The target is the mRNA interferase RelE/StbE from Gammaproteobacteria.

Target sequence: MTYELEFSEKAWKEWQKLGPTLKEQFKKKLQERLVNPHVPADRLSGLGNAYKIKLRTAGYRLVYRVVDEVLVVTVIAVGKRERGSVYQQARKR

Starting binder: ENYVRAYTLDRMAREAERFRRQGKLSEAQYREIRRLLARARRRGDEAAAERAFAMLRQLAGDDGQYDLIVLQ

This is the structural model for those sequences.
């Protein structure tokens, strides 16, 4: 069972700013998560069904929400981990 | 809130099969789309994905913000 993928408008703008190498790394991870989006080790506390994807070397994070009722993974924030801004933006969205 | 929906390779494969069953694609068109999707998966060939997307978009109607994201 594969979930559909969408982006919030703000996350889409953040995604478009990424260079092609970072986009390719995130795309590989997203493909895996669309098959199995509930990854307990990456669940964000206090954000319901939201999860992170970390890139191994780049310090970038992607936050997505899972909507099981309609089988959708929604990316709600993309950015550098520094100062916690990615997670703070995800909380507001 | 507006969202951008990804038109992934998996979605294109499902749409192509649906349109074939509905008689909206010829057998030749269906085979070409399947070939383009296979190239996109194996080589990351974005041009192949864009061609498959263009063929399917003409049949699907477009009532929202869609963009192509090539996933492995």
């Amino acid at each position: 069972m594969t979930y559909e993928l969408e982006f919030s408008e703000k996350a889409w703008k953040e995604w478009q700013k990424l260079g092609p190498t970072l986009k390719e790394q995130f795309k590989k991870k997203l493909q895996e998560r669309l098959v199995n989006p509930h990854v307990p080790a990456d669940r964000l506390s206090g954000l319901g069904n939201a999860y992170k994807i970390k890139l191994r070397t780049a310090g970038y994070r992607l936050v997505y929400r899972v909507v099981d009722e309609v089988l959708v993974v929604t990316v709600i924030a993309v950015g550098k981990r520094e100062r916690g801004s990615v997670y703070q933006q995800a909380r507001k969205r | 809130e507006n969202y951008v929906r990804a038109y992934t390779l998996d979605r294109m494969a499902r749409e192509a099969e649906r349109f074939r069953r509905q008689g909206k694609l010829s057998e030749a068109q269906y085979r070409e789309i399947r070939r383009l999707l296979a190239r996109a998966r194996r080589r990351g060939d974005e041009a192949a994905a864009e061609r498959a997307f263009a063929m399917l978009r003409q049949l699907a109607g477009d009532d929202g913000q869609y963009d192509l994201i090539v996933l492995q």

All structures here were predicted, and every binding outcome was computed from them rather than measured.

The first variant, A6->G in the binder's first strand, ranked worse than the starting design. A6 had made a backbone-to-backbone hydrogen bond with target L5 and rested against it, whereas the glycine version could not be placed with confidence. Glycine can still form that bond, so the likely costs were the missing methyl group and a floppier strand.

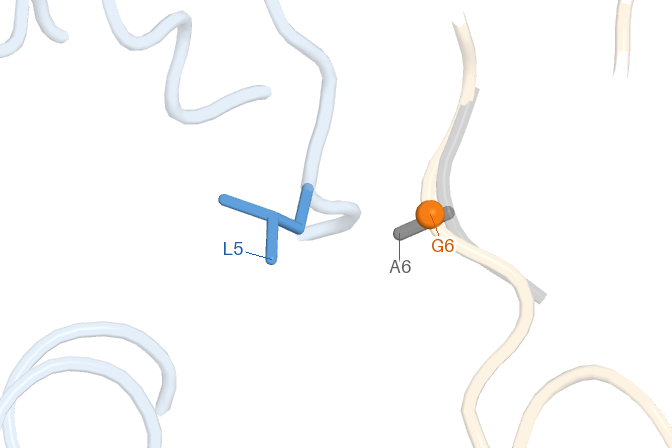
The binder's A6->G swap beside target L5, with the old side chain in gray, the new one in orange and the target residue in blue. Each close-up shows one of several predicted models, with close polar atoms joined by dashes; the discussion ignores those that don't recur across predictions.

Y3->R, in the loop leading into that strand, left predicted binding about where it was. The tyrosine had lain against target E6, S8 and T74. Arginine lost S8, kept the other two and formed a salt bridge with E6. Elsewhere, binder R5 reached target E6, binder R11 met target E4, and the backbone of binder V70 hydrogen-bonded to target K27, all without a net benefit.

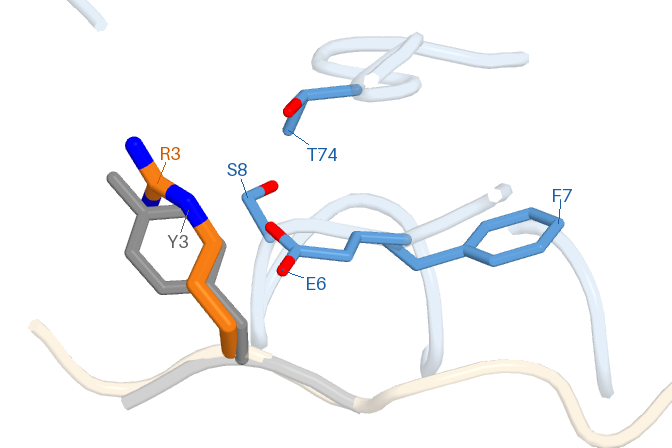
Binder Y3->R with target E6, F7, S8 and T74.

With R5->L in the first strand, the binder ranked about level with the start. Both side chains only grazed target L5 and E6, so there was apparently little to lose. New contacts from binder A6 to target F7 and from binder R11 to target E4 made no evident difference.

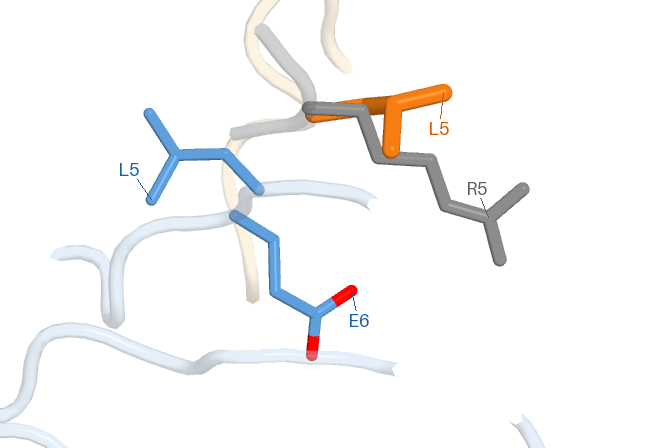
Binder R5->L next to target L5 and E6.

Swapping L71->A in the binder's C-terminal loop made it less likely to bind, by the model. The leucine had leaned on target K27 and Q31, and with alanine no reliable binding mode emerged. Both target side chains have hydrocarbon stretches below their polar tips, which alanine was probably too short to cover.

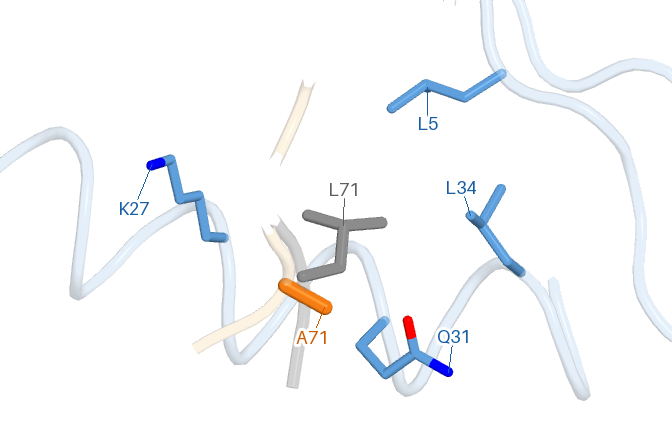
Binder L71->A laid onto the earlier design's pose, with target L5, K27, Q31 and L34.

Y3->H gave a better predicted binder and replaced the start as the best design so far. Histidine kept the tyrosine's contacts with target E6 and S8, traded T74 for F7, and added a hydrogen bond to E6. A compact polar ring plausibly suited the spot beside that carboxylate, although the contacts alone did not establish the cause.

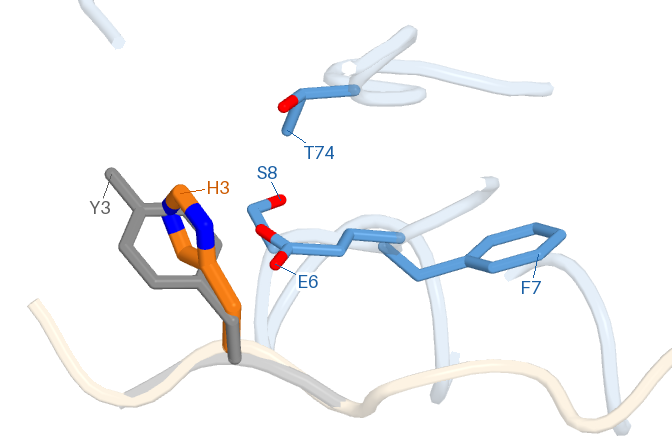
Binder Y3->H among target E6, F7, S8 and T74.

On top of H3, D67->A in the binder's second strand was predicted to strengthen binding greatly, and it was carried forward. Both residues sat against target W12, so what changed was the chemistry of the contact. A carboxylate pressed against an indole ring can lose water with little compensation, and a small nonpolar side chain probably removed that penalty.

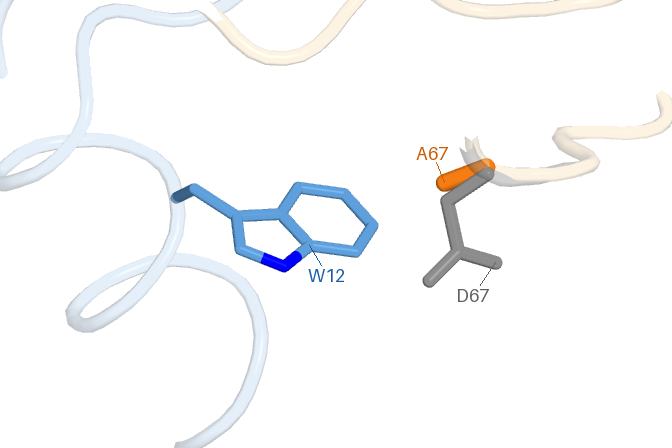
Binder D67->A beside target W12.

Next, A6->I ranked better, joining H3 and A67 in the best design so far. Isoleucine preserved the backbone hydrogen bond and contact with target L5 while also reaching F7 and W12. Its branched side chain favors strands and likely filled hydrophobic space that alanine had left open. Binder I69 also gained target W15, while binder H3 lost target F7 and binder E46 sat near the like-charged target E24.

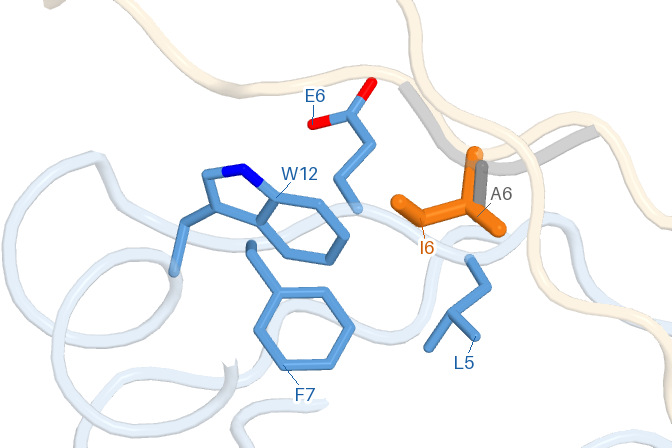
Binder A6->I with target L5, E6, F7 and W12.

R11->Q, in the binder's first helix, produced a far poorer predicted binder. Glutamine still touched target E4, as arginine had, but the salt bridge from binder R14 to that glutamate disappeared. This suggested that R11 both supplied positive charge near target E4 and helped keep its neighbor on the helix engaged.

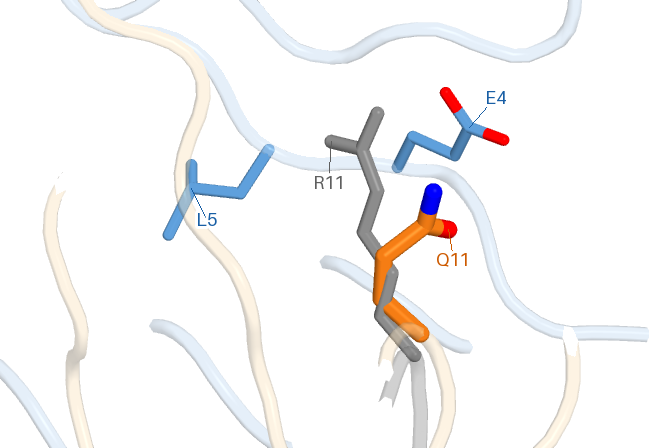
Binder R11->Q near target E4 and L5.

Shortening the second strand's I69->V made little difference to predicted binding, and isoleucine stayed. It had contacted target F7, W12, W15 and K27, of which valine retained W12 and K27, while binder I6 picked up target E6. The smaller branched side chain apparently covered enough of this patch.

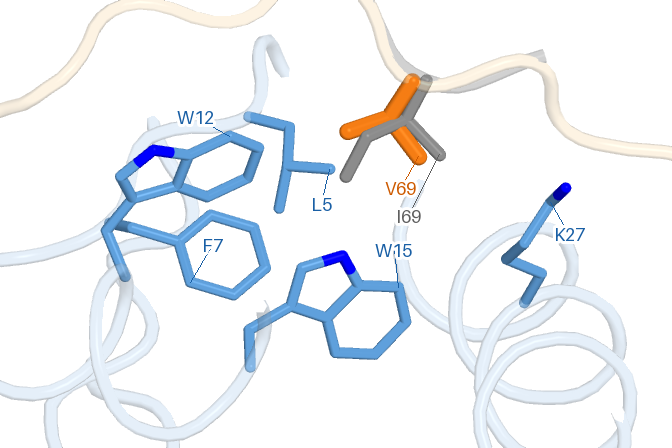
Binder I69->V with target L5, F7, W12, W15 and K27.

The reversal H3->Y ranked about the same as the best design so far, so histidine was retained. Tyrosine gave up the hydrogen bond to target E6, still touched E6 and S8, and regained T74, while binder R5 lost target E6. The contacts did not explain why histidine's earlier advantage had faded. Perhaps this position mattered less once binder I6 and A67 were present.

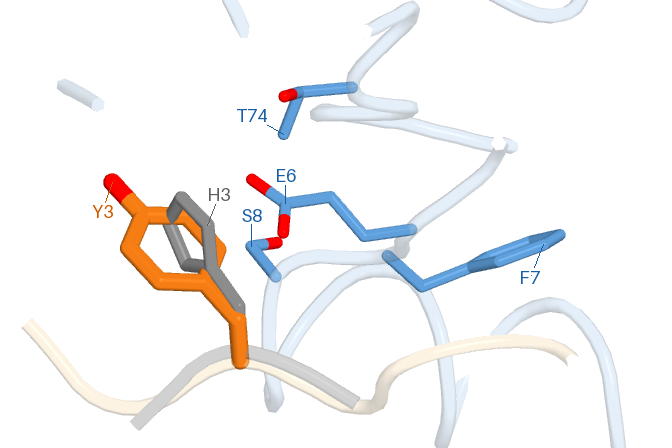
Binder H3->Y alongside target E6, F7, S8 and T74.

After N2->R in the N-terminal loop, the variant was about as likely to bind as before, by the model. Asparagine had rested against target E9, and arginine made a backbone-to-backbone hydrogen bond with it instead. Such a bond does not use the side chain's charge, and the swap was not kept.

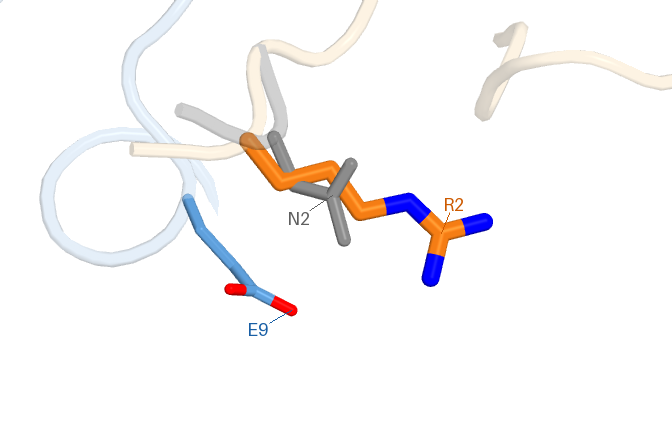
Binder N2->R beside target E9.

The R5->D variant was predicted to bind far more weakly. In the best design so far, R5 lay against target E6, but with aspartate the model settled on no trustworthy arrangement. Since leucine had been tolerated here in the starting design, losing the positive charge seemed an incomplete explanation. Repulsion from target E4 and E6, along with aspartate's poor fit to strands, was more plausible.

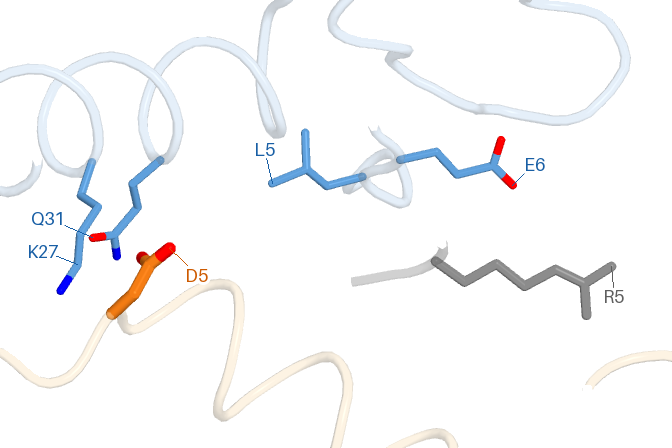
Binder R5->D superimposed on the earlier design's pose, with target L5, E6, K27 and Q31.

V4->M, in the first strand, left the ranking essentially unchanged, and valine remained. Both residues made the backbone hydrogen bond with target F7 and touched target W12. The site seemed to accept a longer hydrophobic side chain without rewarding it.

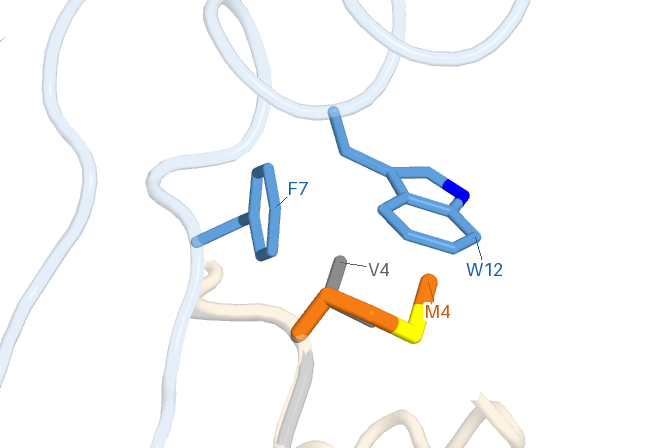
Binder V4->M with target F7 and W12.

At the binder's last residue, Q72->T was neither a better nor a poorer predicted binder and was set aside. Glutamine had only brushed target Q31, and threonine was similarly marginal near K28 and Q31, as might be expected at the edge of an interface.

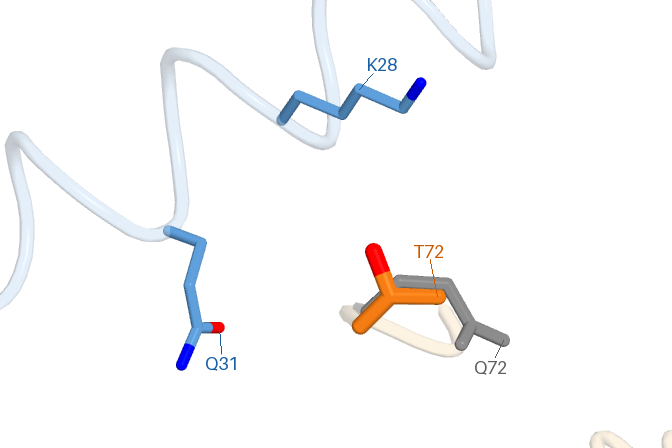
Binder Q72->T near target K28 and Q31.

I6->H ranked far worse than the best design so far. Isoleucine had paired with the backbone of target L5 and nestled against L5, F7 and W12. The histidine complex was too uncertain for its contacts to be read. A rigid, polar ring probably fitted this hydrophobic site badly and may have disturbed the strand pairing too.

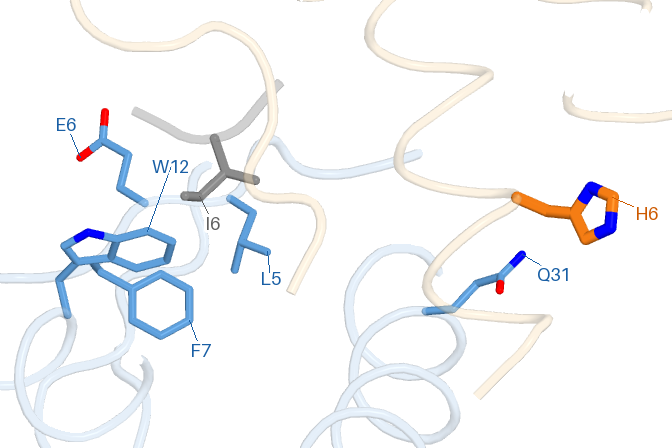
Binder I6->H overlaid on the earlier design's pose, with target L5, E6, F7, W12 and Q31.

R11->M was predicted to weaken binding. Methionine hardly reached target E4, which arginine had contacted, and binder R14 again lost its salt bridge there. Binder R5 bridged to target E4 instead, binder E46 moved clear of target E24, and binder L71 lost target Q31. Both neutral replacements for R11 thus coincided with losing the R14 bridge, though the contacts did not show clearly why glutamine cost more.

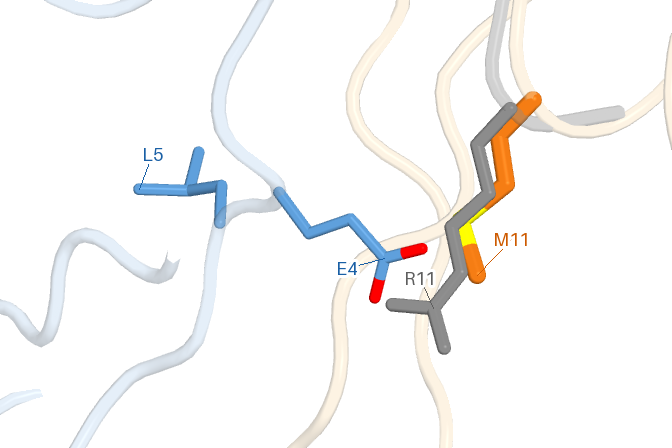
Binder R11->M next to target E4 and L5.

With V4->S, the design was less likely to bind, by the model. Serine kept valine's backbone hydrogen bond with target F7 and its contact with W12, but the adjoining loop's contacts shifted. Binder N2 lost target E9, and binder H3 leaned on target F7 in place of E6. Given that methionine had been tolerated, serine was probably too small and polar a partner for the tryptophan.

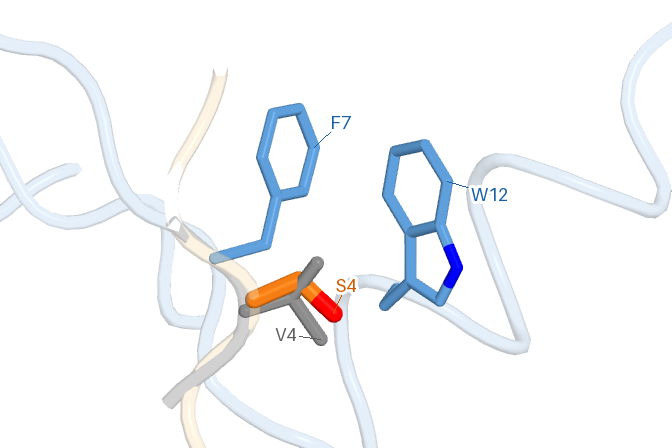
Binder V4->S beside target F7 and W12.

The best design overall combined Y3->H, D67->A and A6->I. It ranked far better than the start, and its interface was predicted with confidence.

Final binder: ENHVRIYTLDRMAREAERFRRQGKLSEAQYREIRRLLARARRRGDEAAAERAFAMLRQLAGDDGQYALIVLQ

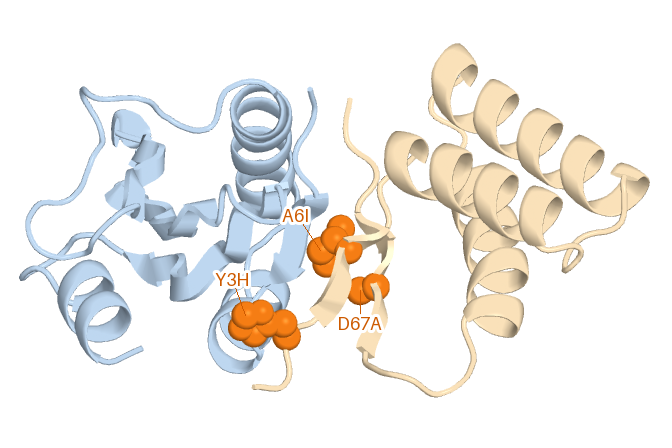
The whole final complex, with the target in pale blue, the binder in pale orange and the side chains that differ from the start as orange spheres.

For this target, the predictions favored a binder strand that paired with the backbone of target F7 and L5 through positions 4 and 6, with nonpolar side chains gathered around target W12. On the binder, that meant valine or methionine at 4, isoleucine at 6, alanine at 67, and isoleucine or valine at 69. They also favored leucine at 71 against target K27 and Q31, and the binder's R11 and R14 together at target E4. Histidine at binder position 3 helped in one background only, while positions 2 and 72 were indifferent to the swaps tried.

The choices to avoid in the binder, by the same predictions, were aspartate at 5 near the target's glutamates or at 67 against its tryptophan, glycine or histidine at 6, serine at 4, alanine at 71, and an uncharged replacement for R11.